Our target is a GST N-terminal domain-containing protein from Alphaproteobacteria, shown here as what may be a single domain. The site we care about spans a glutamate-bearing helix, the loop after it, and neighboring strands that mix hydrophobic and charged residues.

Here is the target: MTETPFAPVLFLKAGCPFCMKVRLFLLEAGQLDGVVLREFAPGTEEETEIRGLLGPVVETVTFPAAELTPGSFTTESDAIVAHFAARAGVEPAALPTYQSYLNGVFKNLGALYRENMDLKKRLPPA

And here is our starting binder, an antibody Fv: VH: QVQLVQSGAEVKKPGASVKVSCKAFGYIFIKYIIHWVRQAPGQGLEWVGWIIPYSGDTNYAQKFQGRVTMTRDTSISTAYMELSRLRSDDTAVYYCARLDKRTGAFDIWGQGTMVTVSS VL: DIQMTQSPSSVSASVGDRVTIACRASESIDKELNWYQQRPGKAPQLLIYAASSLASGVPSRFSGSGSGTDFTLTINSLQPEDFATYYCQQSKSSRLTFGGGTKLEIK

The two are predicted to dock like this:
Amino acid sequence: MTETPFAPVLFLKAGCPFCMKVRLFLLEAGQLDGVVLREFAPGTEEETEIRGLLGPVVETVTFPAAELTPGSFTTESDAIVAHFAARAGVEPAALPTYQSYLNGVFKNLGALYRENMDLKKRLPPA
Amino acid sequence: QVQLVQSGAEVKKPGASVKVSCKAFGYIFIKYIIHWVRQAPGQGLEWVGWIIPYSGDTNYAQKFQGRVTMTRDTSISTAYMELSRLRSDDTAVYYCARLDKRTGAFDIWGQGTMVTVSS
Amino acid sequence: DIQMTQSPSSVSASVGDRVTIACRASESIDKELNWYQQRPGKAPQLLIYAASSLASGVPSRFSGSGSGTDFTLTINSLQPEDFATYYCQQSKSSRLTFGGGTKLEIK
Repeated sequence: MTETPFAPVLFLKAGCPFCMKVRLFLLEAGQLDGVVLREFAPGTEEETEIRGLLGPVVETVTFPAAELTPGSFTTESDAIVAHFAARAGVEPAALPTYQSYLNGVFKNLGALYRENMDLKKRLPPA
Repeated sequence: QVQLVQSGAEVKKPGASVKVSCKAFGYIFIKYIIHWVRQAPGQGLEWVGWIIPYSGDTNYAQKFQGRVTMTRDTSISTAYMELSRLRSDDTAVYYCARLDKRTGAFDIWGQGTMVTVSS
Repeated sequence: DIQMTQSPSSVSASVGDRVTIACRASESIDKELNWYQQRPGKAPQLLIYAASSLASGVPSRFSGSGSGTDFTLTINSLQPEDFATYYCQQSKSSRLTFGGGTKLEIK
């Protein structure tokens, strides 16, 4: 008897740099066609639905999130990348587009975010 | 086995309310979203809304907003749909269905509950 | 809400025929399109999810294709048990919608 094999599910938040990190890795590693993508825009009914699906199965709902094997959920982007890297036999460090994102846009966004948070701590209450 | 078992057929007069139950077996009730879908005799499928058993959050089709209330009792793994101010065109089979998070599709359906609204 | 338009509304065919059913979304739903089969007097059953993936236990004579707004369900070598009504359903929006259905009748 032949059945459809399990396909991992990836839960993505639109506009999230960590979600783009995972998506870009999967694309360059040739793994994107093998996953089911569930993406939502912040503030939508789709966000409520996806958070409701994840709430009972993860400690803290953050994105990206993935069901990597049946019943096994992961919410850390590096863990998700590592899972697919092992499956594909691919070294993430060897992927030039992925590395360009990590060392460019992704790194710069992280730096700007941290600077913004630090600046906000220095502001007096409104 | 994994299944959804619904309450029995109902006959109602216009203006009354009906409450249909949907009991889950063989899986962890709070891990899945329950949708309600109806089908008038000889007609297509019409989405009514969903409930998240874990949180109690609901979302209703615009057509039913203000007339439908979906609830659940997690202690007995049961979802409910109540439709008020019934009209003859509410005559339909009402299904509950479980959403598969991987596909966004309904992998398990209840057997359906016929609700007949007649004067 | 995302409107789903199915065509044709009905089709007559013979055992062994190839049948194609179309489903169009009012806006892009990527590949978030599911197909159901409903036999008379029964609840619907999932056939295809994510536009082209067969649900467990579904015969390989069923296939789905499409992305964006235009989708098809194809049944190769029609069997007697395939005479039923078929529905598409989008899952892009949490406010789900179905196509109007296509009734497949024996000629």

Residues are numbered sequentially along each chain, without an antibody numbering scheme. Keep in mind that every structure and binding effect here is computed, and none is measured. Each design is built from, and compared with, the best so far, which we call the parent.

## Design 1: light-chain Tyr49

We begin with asparagine in place of light-chain Tyr49, a framework residue with no consistent target contact. Predicted affinity is far lower, so we keep the parent. The mutant cannot be placed reliably on the target, and the parent's contacts don't tell us why.

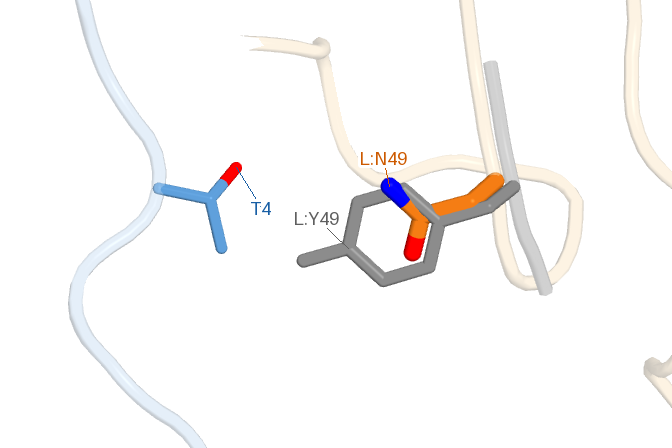
Asparagine (orange) in place of light-chain Tyr49 (gray), with target Thr4 (blue). Throughout, dashed lines are the polar contacts of just the one model drawn; the text goes by what most predictions agree on, which may be fewer bonds.

## Design 2: light-chain Ser94

Next comes isoleucine in place of light-chain Ser94, which lies against target Glu45 and Glu46 and makes a backbone hydrogen bond to the latter. The calculation strongly disfavors it, and the parent stays. No dependable binding arrangement emerges; perhaps a bulky hydrophobic group fits poorly beside these acidic residues.

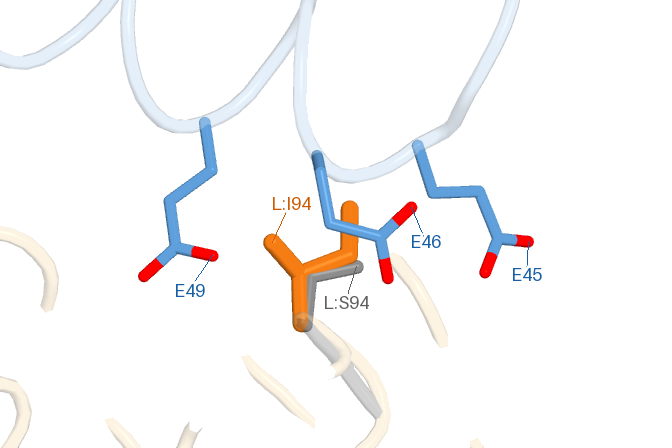
Isoleucine in place of light-chain Ser94, overlaid on the parent's pose with target Glu45, Glu46 and Glu49.

## Design 3: heavy-chain Tyr54

In CDR-H2, heavy-chain Tyr54 rests on target Gly55 and Pro56. Leucine in its place is predicted to be very damaging, and we leave it behind. The modelled complex is too uncertain to reveal a cause.

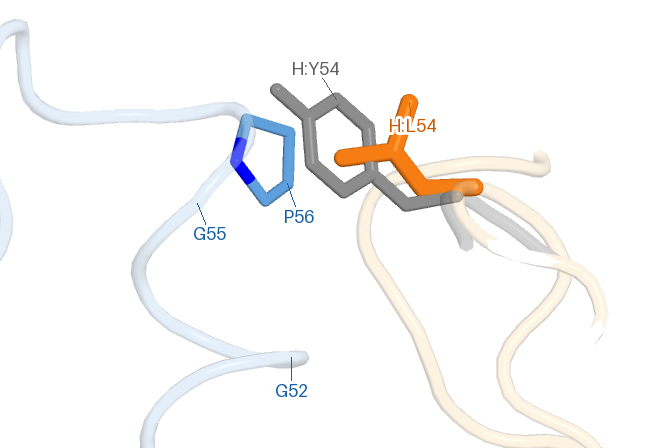
Leucine in place of heavy-chain Tyr54, overlaid on the parent's pose with target Gly52, Gly55 and Pro56.

## Design 4: heavy-chain Lys101

Now consider tyrosine in place of heavy-chain Lys101, in CDR-H3. The lysine touches target Leu53 and Phe73, forms a salt bridge with Glu67, and makes a backbone hydrogen bond to Arg38. This mutation is predicted to improve binding greatly, giving us a new parent.

Tyrosine keeps all those partners, trading the salt bridge for a hydrogen bond and close contact with Glu67, and also reaches target Phe11. Elsewhere, heavy-chain Lys31 loses touch with target Pro56. The ring probably fills this hydrophobic patch better while its hydroxyl satisfies the glutamate.

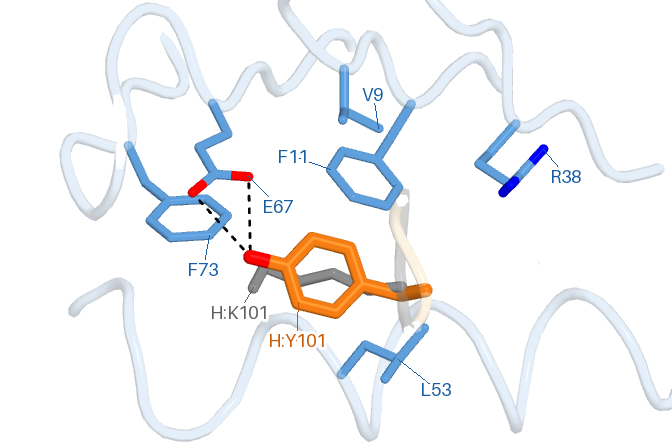
Tyrosine in place of heavy-chain Lys101, among target Val9, Phe11, Arg38, Leu53, Glu67 and Phe73.

## Design 5: heavy-chain Lys31 and Leu99

Here two heavy-chain mutations arrive together: arginine in place of Lys31, which contacts target Val57, and tyrosine in place of Leu99, which grazes target Glu49. The pair is expected to help, and both are carried forward.

Arg31 still meets Val57, while Tyr99 only brushes target Arg38 and Glu49. Elsewhere, heavy-chain Trp50 gains contact with target Glu49, heavy-chain Tyr101 reaches target Val9, and light-chain Ser56 hydrogen-bonds to the backbone of target Thr2. The interface may settle more snugly overall, but we cannot credit either mutation alone.

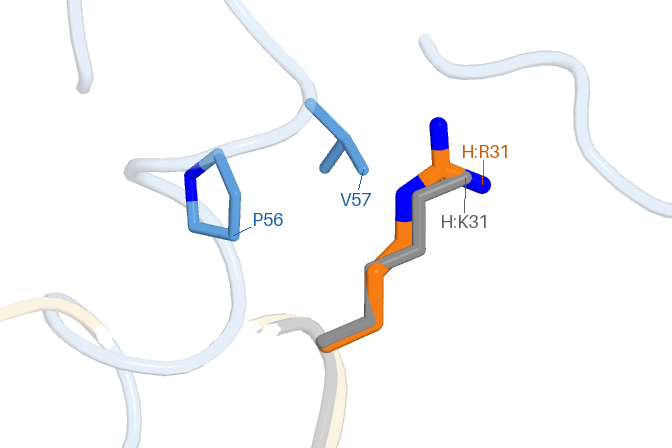
Arginine in place of heavy-chain Lys31, near target Pro56 and Val57.

## Design 6: light-chain Ser56

What about tyrosine in place of light-chain Ser56, the CDR-L2 residue bonded to target Thr2? Predicted affinity is about the same, so the parent stands. The ring leans on target Glu3 instead, and heavy-chain Arg102 loses a backbone hydrogen bond to target Arg38. The gain and losses may cancel.

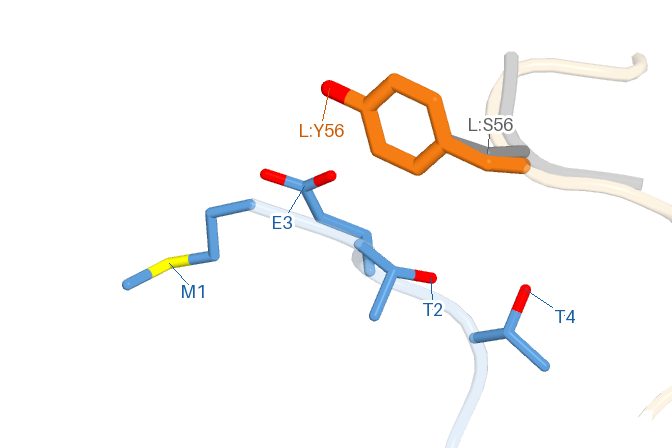
Tyrosine in place of light-chain Ser56, beside target Met1, Thr2, Glu3 and Thr4.

## Design 7: light-chain Leu96

Over in CDR-L3, we have arginine in place of light-chain Leu96, which has no regular partner on the target. The calculation favors this design, and it becomes the parent.

Arg96 forms a salt bridge with target Glu49, which loses its contact with heavy-chain Trp50. Light-chain Ser94 also adds a hydrogen bond to target Glu46. The likely explanation is that a long, positive side chain reaches an acidic group that leucine could not use.

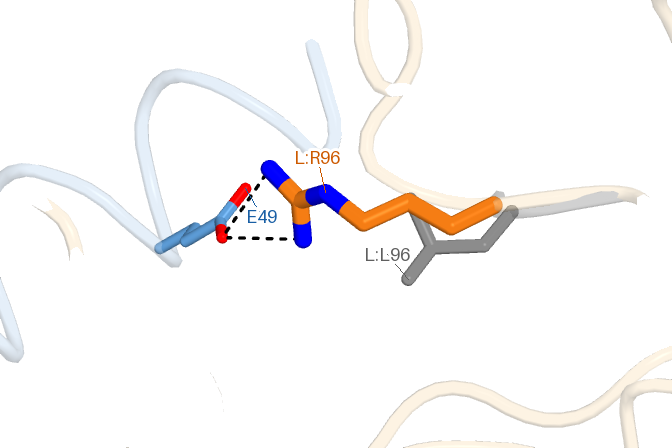
Arginine in place of light-chain Leu96, with target Glu49.

## Design 8: heavy-chain Ile52

Heavy-chain Ile52 sits against the target helix at Thr48, Glu49 and Gly52. Glutamate in its place is expected to hurt, and we keep the isoleucine. Only the Gly52 contact survives, although heavy-chain Trp50 regains Glu49. Presumably we pay both for lost packing and for bringing negative charge toward an acidic helix.

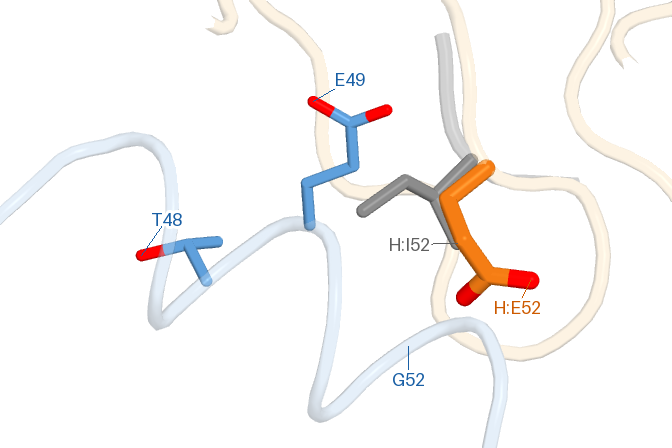
Glutamate in place of heavy-chain Ile52, facing target Thr48, Glu49 and Gly52.

## Design 9: heavy-chain Tyr54 and Ala105

This design puts phenylalanine in place of heavy-chain Tyr54, over target Gly55 and Pro56, and serine in place of heavy-chain Ala105, which lacks a stable target contact. The combination is predicted to be tolerated without gain, so the parent remains. Phenylalanine preserves both contacts and serine adds none, suggesting that the tyrosine hydroxyl contributes little.

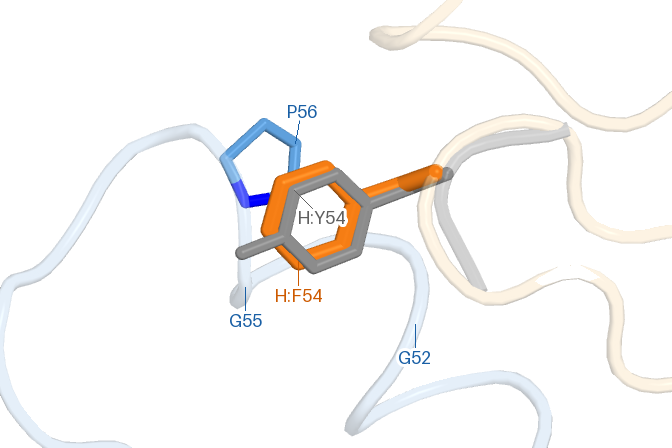
Phenylalanine in place of heavy-chain Tyr54, with target Gly52, Gly55 and Pro56.

## Design 10: heavy-chain Arg31

Back in CDR-H1, take leucine in place of heavy-chain Arg31, the neighbor of target Val57. Predicted affinity hardly moves, and arginine stays. Leucine touches target Pro56 instead, so positive charge seems unnecessary here.

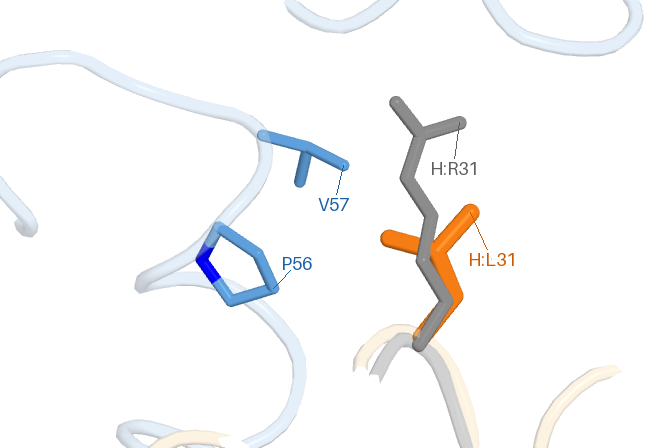
Leucine in place of heavy-chain Arg31, near target Pro56 and Val57.

## Design 11: heavy-chain Tyr99 and light-chain Glu32

Now both chains change. We have arginine in place of heavy-chain Tyr99, which skims target Arg38, Glu49 and Leu53, and lysine in place of light-chain Glu32, which forms a salt bridge with Arg38. Together they are predicted to impair binding severely, and neither is kept.

Arg99 pairs with Glu49 but brings its positive charge close to Arg38, while Lys32 has no lasting target contact. Heavy-chain Tyr101 exchanges target Val9 and Phe11 for Phe73, and heavy-chain Asn59 loses target Glu45. New contacts to Glu49 from heavy-chain Trp50 and light-chain Ser94 apparently don't compensate. Replacing attraction with repulsion around Arg38 is a plausible cause, though we cannot separate the two mutations.

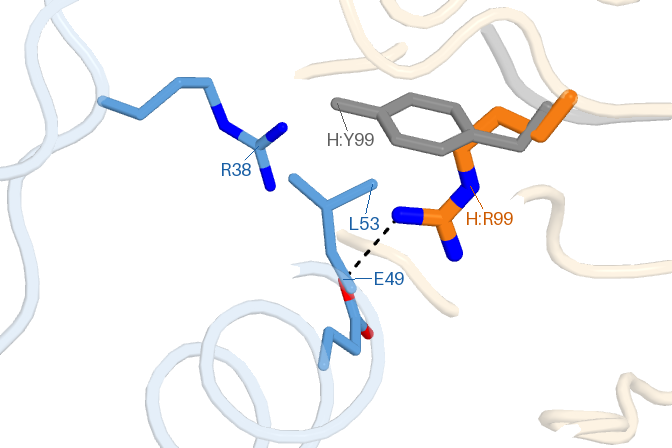
Arginine in place of heavy-chain Tyr99, with target Arg38, Glu49 and Leu53.

## Design 12: heavy-chain Ile30

Heavy-chain Ile30 presses against target Pro56. With valine in its place, computed binding is essentially unchanged, and we stay with the parent. The shorter side chain only just reaches the proline, so a close fit here may matter little.

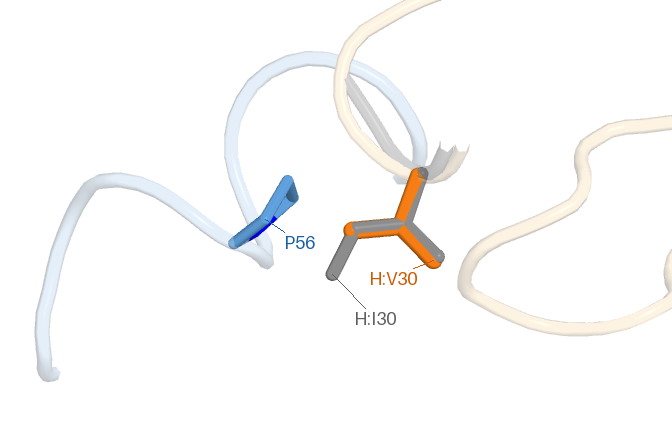
Valine in place of heavy-chain Ile30, beside target Pro56.

## Design 13: heavy-chain Tyr54

Alanine in place of heavy-chain Tyr54 removes the ring that covers target Gly55 and Pro56. This is predicted to be tolerated, with no advantage, so tyrosine stays. Alanine still touches Pro56.

Recall that leucine here is strongly disfavored in the starting design. Losing the ring cannot be the whole explanation. Leucine's shape may be awkward, or this parent may be more forgiving; the contacts don't settle it.

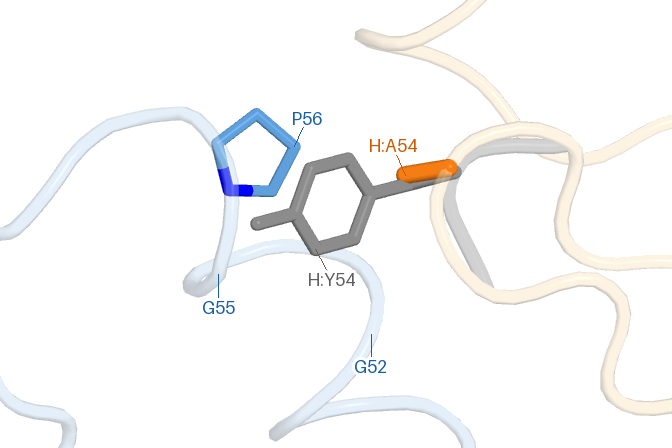
Alanine in place of heavy-chain Tyr54, with target Gly52, Gly55 and Pro56.

## Design 14: heavy-chain Ala105

Here serine in place of heavy-chain Ala105 appears alone, at a CDR-H3 position with no persistent target contact. The calculation is indifferent, and the parent is retained. Serine also finds no partner, and a new contact between heavy-chain Arg31 and target Pro56 brings no evident benefit.

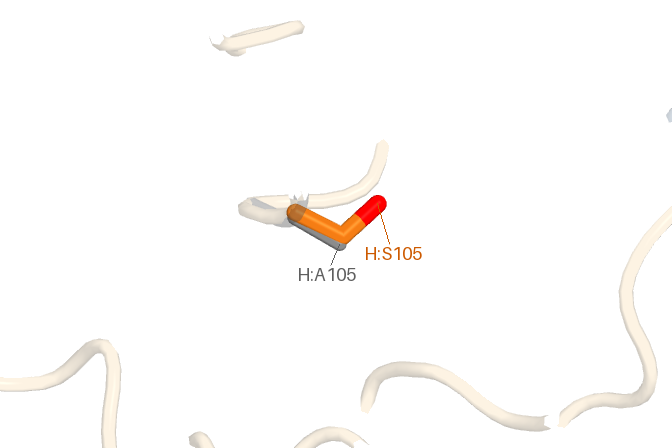
Serine in place of heavy-chain Ala105, with no target residue near enough to show.

## Design 15: heavy-chain Tyr54

And phenylalanine alone in place of heavy-chain Tyr54, against target Gly55 and Pro56? Predicted affinity is level with that of the parent, which we keep. Both contacts persist, again suggesting that the hydroxyl is dispensable.

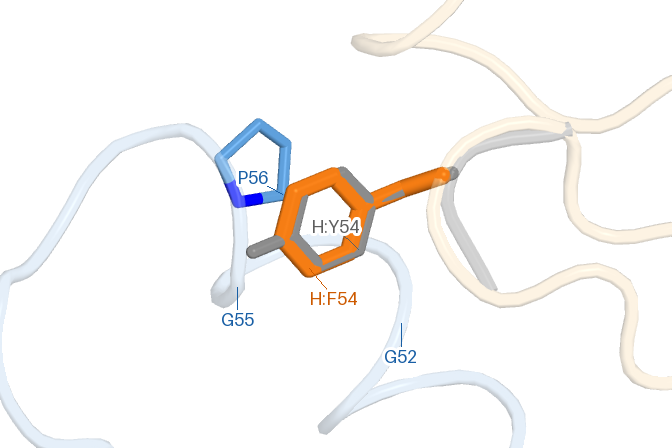
Phenylalanine in place of heavy-chain Tyr54, near target Gly52, Gly55 and Pro56.

## What the predictions favor

The best overall is design 7, with predicted affinity far above the start and a confidently modelled interface. Its heavy chain carries arginine in place of Lys31 and tyrosines in place of Leu99 and Lys101, and its light chain carries arginine in place of Leu96.

Here is its sequence: VH: QVQLVQSGAEVKKPGASVKVSCKAFGYIFIRYIIHWVRQAPGQGLEWVGWIIPYSGDTNYAQKFQGRVTMTRDTSISTAYMELSRLRSDDTAVYYCARYDYRTGAFDIWGQGTMVTVSS VL: DIQMTQSPSSVSASVGDRVTIACRASESIDKELNWYQQRPGKAPQLLIYAASSLASGVPSRFSGSGSGTDFTLTINSLQPEDFATYYCQQSKSSRRTFGGGTKLEIK

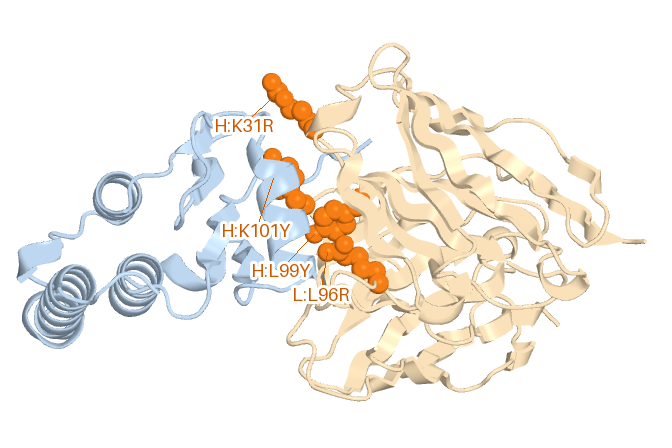
The whole final complex, with the target pale blue, the binder pale orange and side chains that differ from the start as orange spheres.

So what does this target want? Above all, the predictions favor tyrosine at heavy-chain position 101, where one side chain meets target Val9, Phe11 and Leu53 and hydrogen-bonds to Glu67. They also favor complementary charge, most clearly light-chain Arg96 opposite target Glu49. Further modelled salt bridges join light-chain Arg95 to target Glu45, light-chain Glu32 to target Arg38, and heavy-chain Arg102 to target Glu67.

Along the helix, the calculation prefers hydrophobic isoleucine to glutamate at heavy-chain position 52, and small, polar serine to isoleucine at light-chain position 94. Heavy-chain Arg31 and Tyr99 are favored as a pair, although heavy-chain positions 30, 31, 54 and 105 each allow some variation.

The predictions argue against asparagine at light-chain position 49 and leucine at heavy-chain position 54, at least in the starting design. They also suggest matching charge locally: avoid adding an acid against the acidic helix, and avoid crowding positive residues around target Arg38.